The starting design is an antibody Fv, a VH and a VL, placed against a target annotated as a reactive intermediate/imine deaminase from unclassified Betaproteobacteria. The structures are computed, and everything said about binding is presumably a fair guess by a prediction model, with nothing measured.

Target: MIPVDPHTGERLHGTLTSEAHVIFGNLKLLLEAAGSSLDRLVQVHALIYDSIEYDVLNRVYRQYVANGPPARTVWSAQIEAGFKVQLDVIAAA

Starting design: VH: QVQLQESGPGLVKPSETLSLTCTVSGGLSRRSYWSWIRQPPGKGLEWIGYIYLRGRTNYNPSLKSRVTISVDTSKKQFSLKLSSVTAADTAVYYCARADYYNYSLTFEIWGQGTMVTVSS VL: QSALTQPASVSGSPGQSITISCTGTSSDVGYLIYVSWYQQHPGKAPKFMIYDDSNRASGVSNRFSGSKSGNTASLTISGLQAEDEADYYCSSDDVKYAIAFGGGTKLTVL

Residues are numbered sequentially along each chain. VH lies over the target loop from Tyr49 to Glu53. Its Tyr33 and Tyr52 meet Glu53, while Arg54 and Arg56 form salt bridges with Asp50. CDR-H3 reaches a helix, where Tyr100 packs against Val56 and Tyr103 against Arg59 and Gln63. VL covers the target's N-terminal loops and the helix after them: Asp93 hydrogen-bonds to Thr15, Asp94 uses its backbone to reach Ser18, and Ile33 packs on Ser18 and His21. This design is the first reference.

### Candidate 1: VH 54, VL 31 and VL 93

This candidate combines VH Arg54 to Ser, VL Tyr31 to Trp and VL Asp93 to Ile. In the reference, Arg54 pairs with target Asp50 and packs on Ile52, Asp93 hydrogen-bonds to Thr15, and Tyr31 has no lasting contact. The candidate ranks far lower, and the reference stands. The model finds no placement it trusts, so new contacts cannot be read. Two charged side chains are lost together, which may explain the drop, but the substitutions cannot be separated.

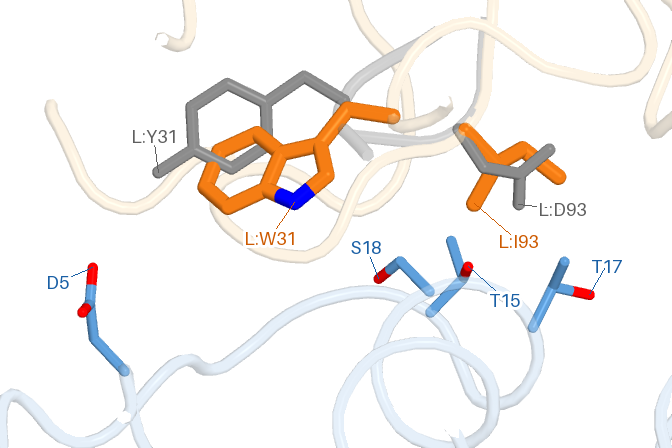
VL Asp93 to Ile and Tyr31 to Trp near target Asp5, Thr15, Thr17 and Ser18, laid onto the earlier design's pose, with old side chains gray, new ones orange and target residues blue. Here and below, any dashes link polar atoms that lie close in one sampled model; a bond that most other predictions lack is treated as absent in the text.

### Candidate 2: VL 94

The single substitution is VL Asp94 to Pro, in CDR-L3. Asp94 holds target Ser18 through a backbone hydrogen bond. The candidate ranks far lower than the reference, which is kept. Again no reliable placement emerges. Proline stiffens the backbone and also removes the acid's charge; either change could be at fault.

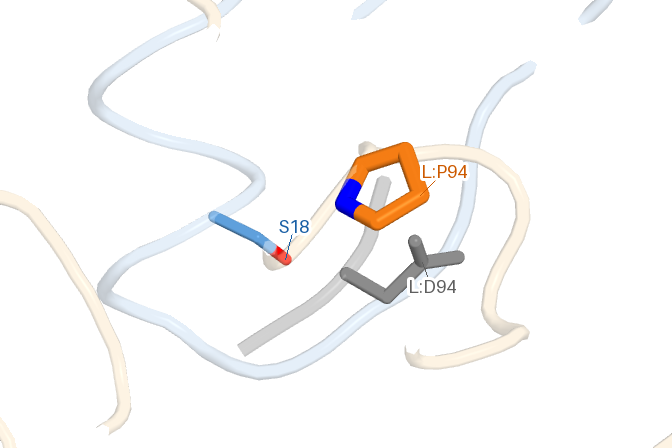
VL Asp94 to Pro, beside target Ser18.

### Candidate 3: VL 96

Here VL Lys96 becomes Arg. The lysine, in CDR-L3, only grazes target Glu10 and His13. With arginine the design ranks higher and becomes the reference. Arg96 forms a salt bridge with Glu10 and packs on Leu12, and neighboring Val95 gains a backbone hydrogen bond with His13. VH Tyr52 loses its hydrogen bond to Glu53. Both side chains are positive, so the likely benefit is arginine's larger charged group, which can pair and pack at once.

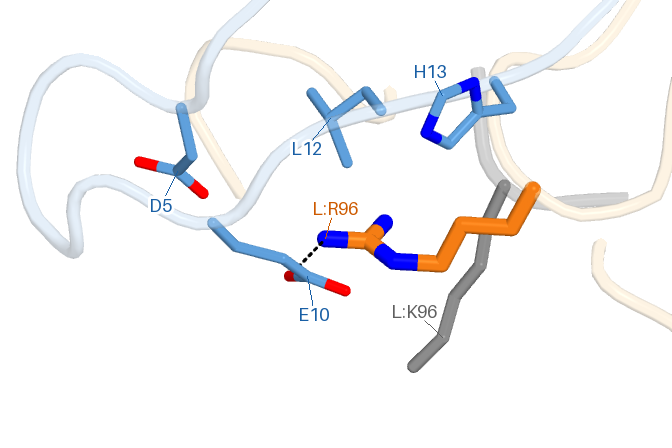
VL Lys96 to Arg, with target Asp5, Glu10, Leu12 and His13.

### Candidate 4: VH 58 and VL 98

Two substitutions are made: VH Asn58 to Asp and VL Ala98 to Ile. Asn58, in CDR-H2, hydrogen-bonds to the backbone of target Gly14, and Ala98 packs on the same glycine. The pair ranks higher, and both are carried forward. Asp58 now forms a salt bridge with Lys84, a sensible match of opposite charges, while Ile98 still packs on Gly14. VH Arg30 also gains a salt bridge with Asp50, as Arg56 loses its own. The share owed to each substitution is unknown.

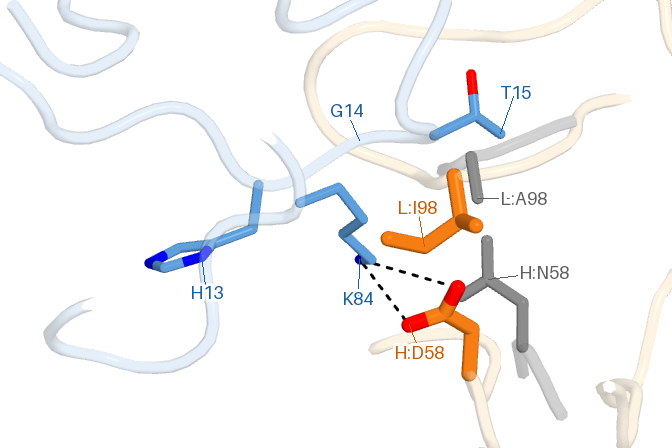
VL Ala98 to Ile and VH Asn58 to Asp, with target His13, Gly14, Thr15 and Lys84.

### Candidate 5: VH 30, 53 and 102

Three VH substitutions come together: Arg30 to Lys, Leu53 to Phe and Asn102 to Gly. Arg30 pairs with target Asp50, Leu53 packs on Tyr49, Asp50, Ile52 and Glu53, and Asn102 packs on Arg59. The candidate ranks higher, becoming the reference with all three included. Lys30 has no lasting contact, Phe53 covers the same four residues, and Gly102 makes a backbone hydrogen bond to Arg59. Arg54 regains its salt bridge with Asp50, and Tyr33 its hydrogen bond to Glu53. Phenylalanine's larger aromatic surface may help, but nothing here isolates it.

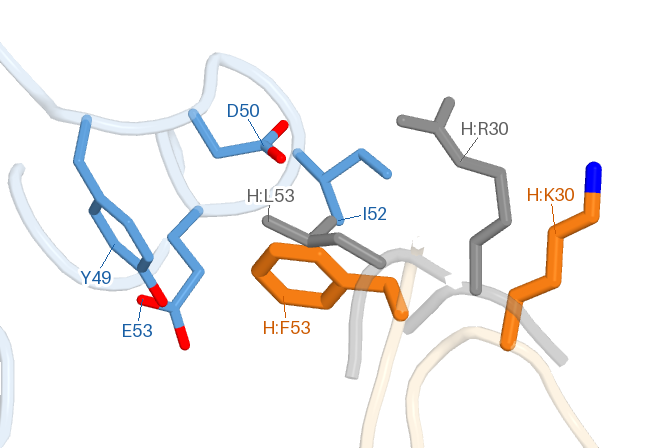
VH Leu53 to Phe and Arg30 to Lys, with target Tyr49, Asp50, Ile52 and Glu53.

### Candidate 6: VH 53 and VL 98

VH Phe53 returns to Leu, and VL Ile98 becomes Tyr. Phe53 packs across target Tyr49, Asp50, Ile52 and Glu53; Ile98 packs on Gly14. This ranks far lower, leaving the reference in place. Leu53 keeps only Tyr49 and Asp50, while Tyr98 adds His13 to Gly14. Arg54 loses its salt bridge with Asp50, though Lys30 gains one. The smaller residue 53 may cover the loop less well, but Tyr98 could be equally to blame.

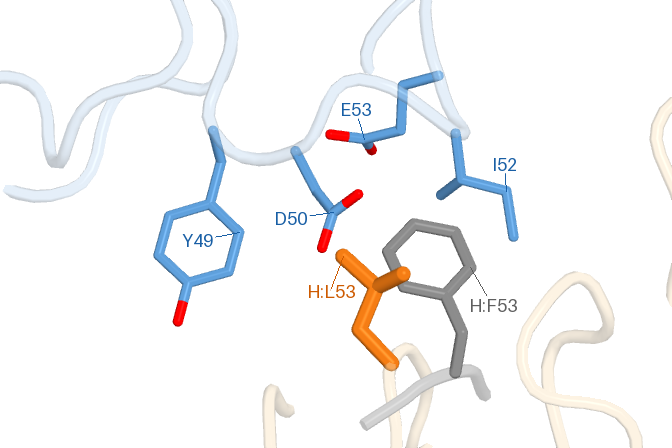
VH Phe53 to Leu, with target Tyr49, Asp50, Ile52 and Glu53.

### Candidate 7: VH 53 and VL 99

VH Phe53 to Leu is now joined by VL Ile99 to Leu. Phe53 spans the same four loop residues, and Ile99 makes only slight contact with target Thr15. The result ranks far lower, so neither substitution is kept. Leu53 again loses Ile52 and Glu53, Leu99 packs on Thr15, and VH Arg56 drops its salt bridge with Asp50. Reduced cover over the loop is a plausible cause, not an isolated one.

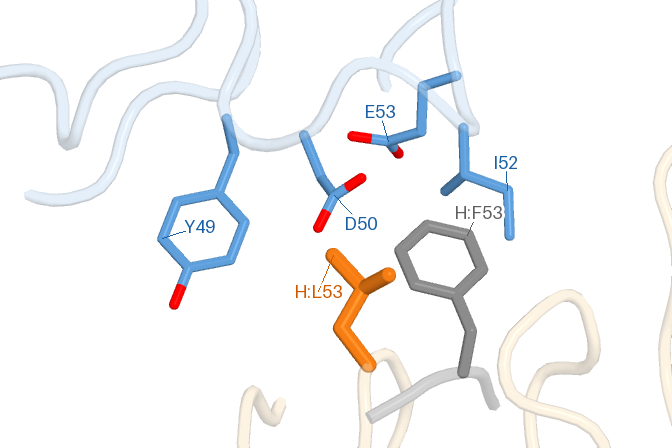
VH Phe53 to Leu in the second pairing, with target Tyr49, Asp50, Ile52 and Glu53.

### Candidate 8: VH 31 and 52

VH Arg31 and Tyr52 both become Asn. Arg31 packs on target Ile52 and hydrogen-bonds to its backbone; Tyr52 packs on and hydrogen-bonds to Tyr49. The candidate ranks lower and is set aside. Both asparagines make only marginal contact, and Phe53 loses its packing on Tyr49, Asp50 and Glu53. Two long side chains have been replaced by short ones, which probably leaves the loop less covered.

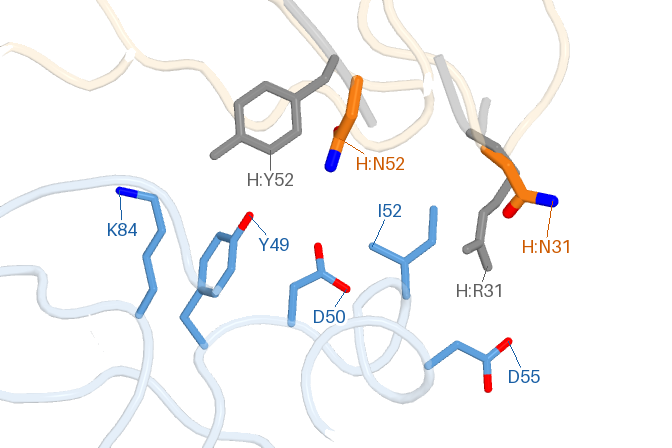
VH Tyr52 to Asn and Arg31 to Asn, with target Tyr49, Asp50, Ile52, Asp55 and Lys84.

### Candidate 9: VL 94

VL Asp94 is tested alone again, this time as Ser. In the reference its backbone hydrogen-bonds to target Ser18. The serine version ranks far lower, and Asp94 remains. Ser94 only brushes His13, Gly14, Thr15 and Ser18, and the backbone hydrogen bond is gone. Serine lacks proline's stiffness, so the missing negative charge may matter too, though the contacts do not show how.

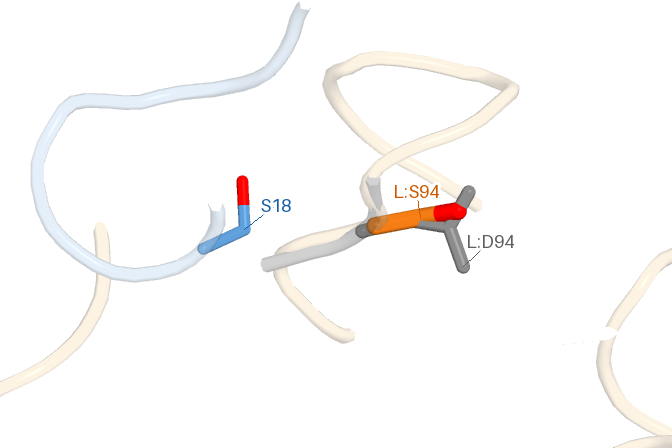
VL Asp94 to Ser, beside target Ser18.

### Candidate 10: VL 93

VL Asp93 to Lys is the only substitution. Asp93 hydrogen-bonds to target Thr15 and packs on Thr15 and Thr17. The candidate ranks far lower; the reference holds. The model now places the binder differently, with Lys93 in a salt bridge with Asp55. Reversing the charge probably makes the original placement unfavorable.

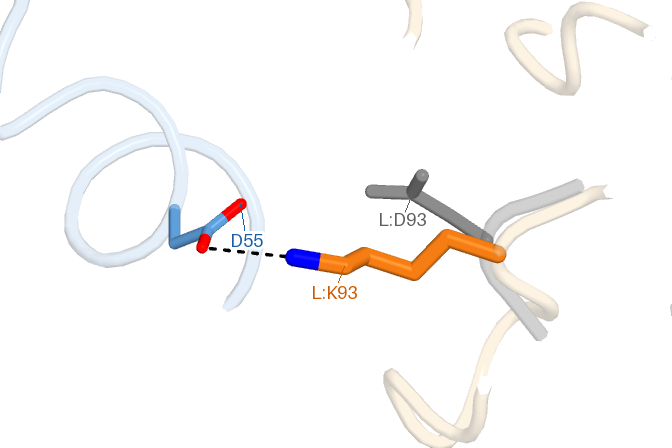
VL Asp93 to Lys and target Asp55, with the old binder laid onto the new pose.

### Candidate 11: VH 58, VL 33 and VL 34

VH Asp58 becomes Gln, while VL Ile33 and Tyr34 both become Thr. Asp58 pairs with target Lys84, Ile33 packs on Ser18 and His21, and Tyr34 packs on Gln63. Together they rank far lower, and none is adopted. Gln58 hydrogen-bonds to Lys84 and to the backbone of Gly14, Thr33 keeps only His21, and Thr34 has no steady partner. Lost charge and lost packing surface may both contribute.

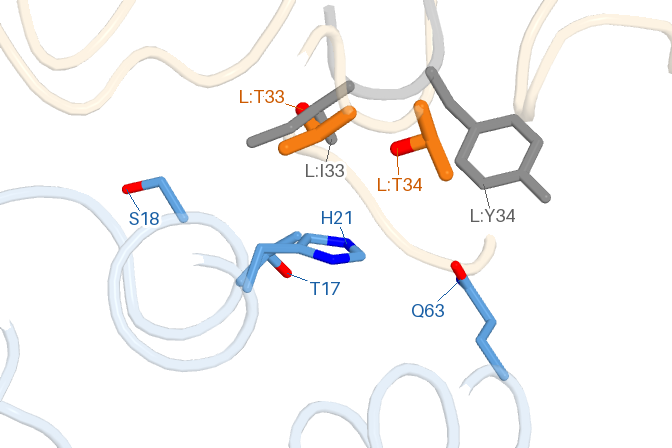
VL Ile33 to Thr and Tyr34 to Thr, with target Thr17, Ser18, His21 and Gln63.

### Candidate 12: VH 53, VH 56 and VL 99

This candidate joins VH Phe53 to Leu, VH Arg56 to Asn and VL Ile99 to Leu. Phe53 packs along the target loop, Arg56 forms a salt bridge with Asp50 and hydrogen-bonds to the backbone of Tyr49, and Ile99 lightly meets Thr15. It ranks far lower, with no change to the reference. Leu53 loses all steady contact, Asn56 turns to the backbone of Gly82, and Leu99 packs on Thr15. Asparagine has no charge to offer Asp50, a likely part of the loss.

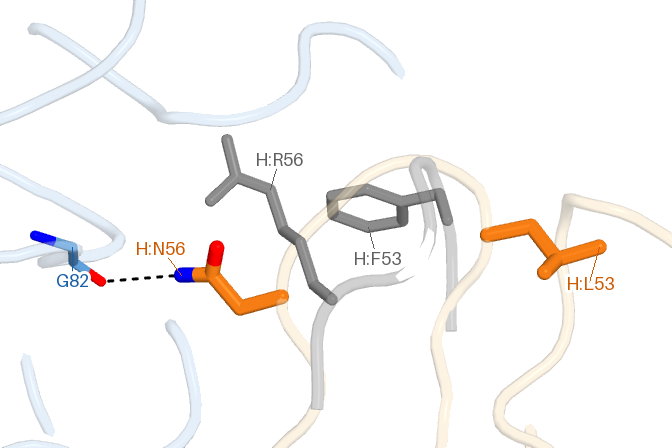
VH Arg56 to Asn and Phe53 to Leu near target Gly82, with the old binder laid onto the new pose.

### Candidate 13: VH 33

VH Tyr33 to His stands alone. Tyr33, in CDR-H1, hydrogen-bonds to target Glu53. The histidine version ranks lower, and Tyr33 is retained. His33 scarcely meets Glu53, and Phe53 loses its packing on Tyr49 and Glu53. The missing hydrogen bond is the simplest explanation.

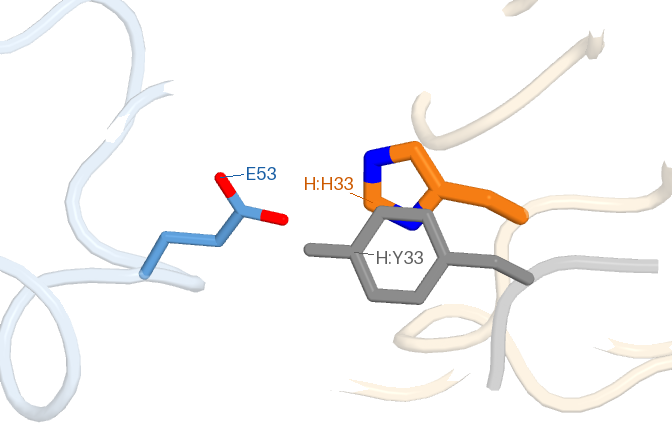
VH Tyr33 to His, beside target Glu53.

### Candidate 14: VH 56 and VL 33

VH Arg56 becomes Met and VL Ile33 becomes Phe. Arg56 pairs with target Asp50 and packs on Tyr49; Ile33 packs on Ser18 and His21. The combination ranks lower, so the reference is unchanged. Met56 packs on Tyr49 and Lys84, Phe33 finds no steady contact, and VH Phe53 comes away from Tyr49, Asp50 and Ile52. Methionine cannot replace arginine's charge, though Phe33 may share the blame.

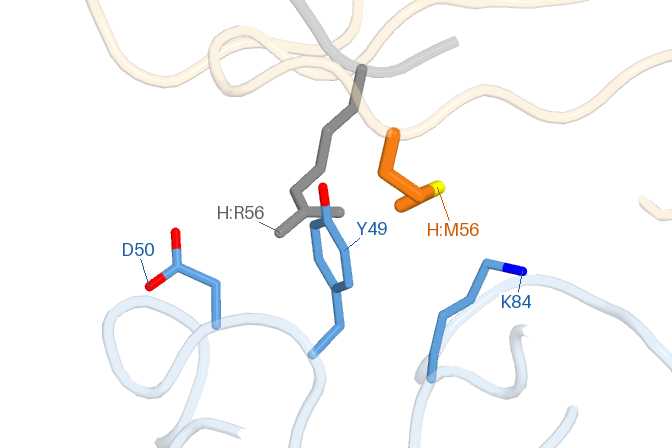
VH Arg56 to Met, with target Tyr49, Asp50 and Lys84.

### Candidate 15: VH 53 and VL 33

VH Phe53 to Gly is paired with VL Ile33 to Leu. Phe53 packs on target Tyr49, Asp50, Ile52 and Glu53, and Ile33 on Ser18 and His21. The candidate ranks lower and goes no further. Gly53 barely reaches Asp50 and Ile52, whereas Leu33 keeps both old contacts. With no side chain at position 53, lost packing is the likelier cause.

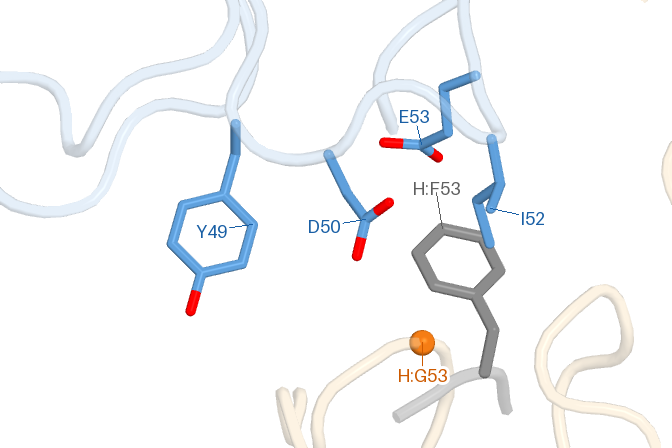
VH Phe53 to Gly, with target Tyr49, Asp50, Ile52 and Glu53.

### Candidate 16: VH 102

VH Gly102 is replaced by Glu. The glycine, in CDR-H3, makes a backbone hydrogen bond to target Arg59. The candidate ranks level with the reference, which is kept. Glu102 packs on Arg59 and forms a salt bridge with Arg62, but Tyr103 loses its packing on Arg59 and VL Val95 its packing on Ser18. The new charge pairing may simply offset those losses.

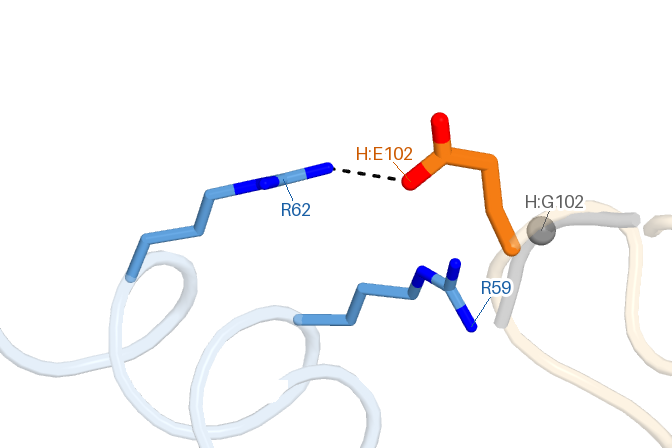
VH Gly102 to Glu, with target Arg59 and Arg62.

### Candidate 17: VH 56

VH Arg56 to Trp is tested alone. Arg56 forms a salt bridge with target Asp50, packs on Tyr49 and hydrogen-bonds to that residue's backbone. The tryptophan version ranks far lower, and Arg56 stays. Trp56 packs on Tyr49, Gly82 and Lys84, while Phe53 loses Tyr49, Asp50 and Ile52. Added aromatic surface apparently does not make up for the lost positive charge.

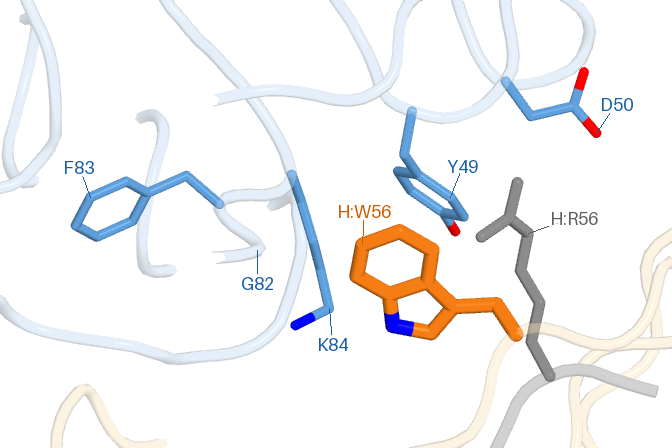
VH Arg56 to Trp, with target Tyr49, Asp50, Gly82, Phe83 and Lys84.

### Candidate 18: VH 31, 33 and 103

Three VH substitutions are combined: Arg31 to Ser, Tyr33 to Phe and Tyr103 to Asp. Arg31 holds target Ile52, Tyr33 hydrogen-bonds to Glu53, and Tyr103 packs on Arg59. The candidate ranks far lower, and the reference remains. Asp103 gains a salt bridge with Arg59, but Ser31 and Phe33 make only faint contact, and Arg56 loses its salt bridge with Asp50. Phenylalanine lacks tyrosine's hydroxyl, consistent with the lost hydrogen bond to Glu53.

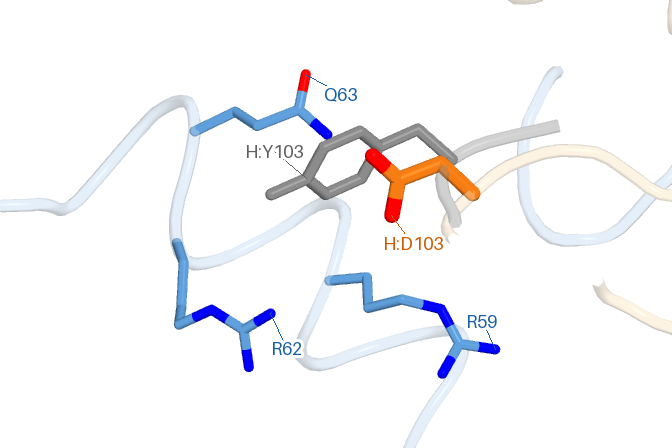
VH Tyr103 to Asp, with target Arg59, Arg62 and Gln63.

### The overall best

The best design is the reference set by candidate 5. It carries VH Arg30 to Lys, Leu53 to Phe, Asn58 to Asp and Asn102 to Gly, with VL Lys96 to Arg and Ala98 to Ile, and it ranks far higher than the start.

Final design: VH: QVQLQESGPGLVKPSETLSLTCTVSGGLSKRSYWSWIRQPPGKGLEWIGYIYFRGRTDYNPSLKSRVTISVDTSKKQFSLKLSSVTAADTAVYYCARADYYGYSLTFEIWGQGTMVTVSS VL: QSALTQPASVSGSPGQSITISCTGTSSDVGYLIYVSWYQQHPGKAPKFMIYDDSNRASGVSNRFSGSKSGNTASLTISGLQAEDEADYYCSSDDVRYIIAFGGGTKLTVL

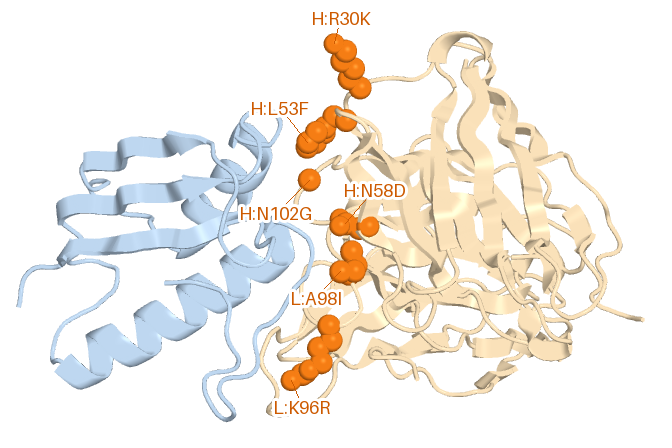
The whole final complex, with the target pale blue, the binder pale orange and the side chains that differ from the start shown as orange spheres.

### What this target wants from a binder

The predictions favor a VH that grips the loop from Tyr49 to Glu53 with both charge and aromatic surface. Position 56 wants arginine facing Asp50: Trp fails alone, and Asn and Met fail in combinations. Position 33 wants tyrosine for Glu53, since His ranks lower alone and Phe does so in company. Position 53 appears to favor phenylalanine; Leu and Gly both rank lower, but always beside other substitutions. Arg31 and Tyr52 also seem worth keeping, on less separable evidence. At position 58, an acid suits Lys84.

On VL, Asp93 and Asp94 are the clearest positions to preserve, each failing when changed alone. Arg96 is the clearest gain, pairing with acidic Glu10 and, in the final model, Asp5. Position 33 suits a medium-sized aliphatic side chain such as isoleucine, though no candidate tests it alone. Isoleucine at 98 arrives with a gain that cannot be credited to it specifically.

Position 102 of VH tolerates glycine or glutamate. What to avoid is removing charge that faces an opposite charge, or trimming side chains that cover the loop. One weakness remains untested: VL Asp28 lies close to target Asp5, and like charges there are expected to be unhelpful.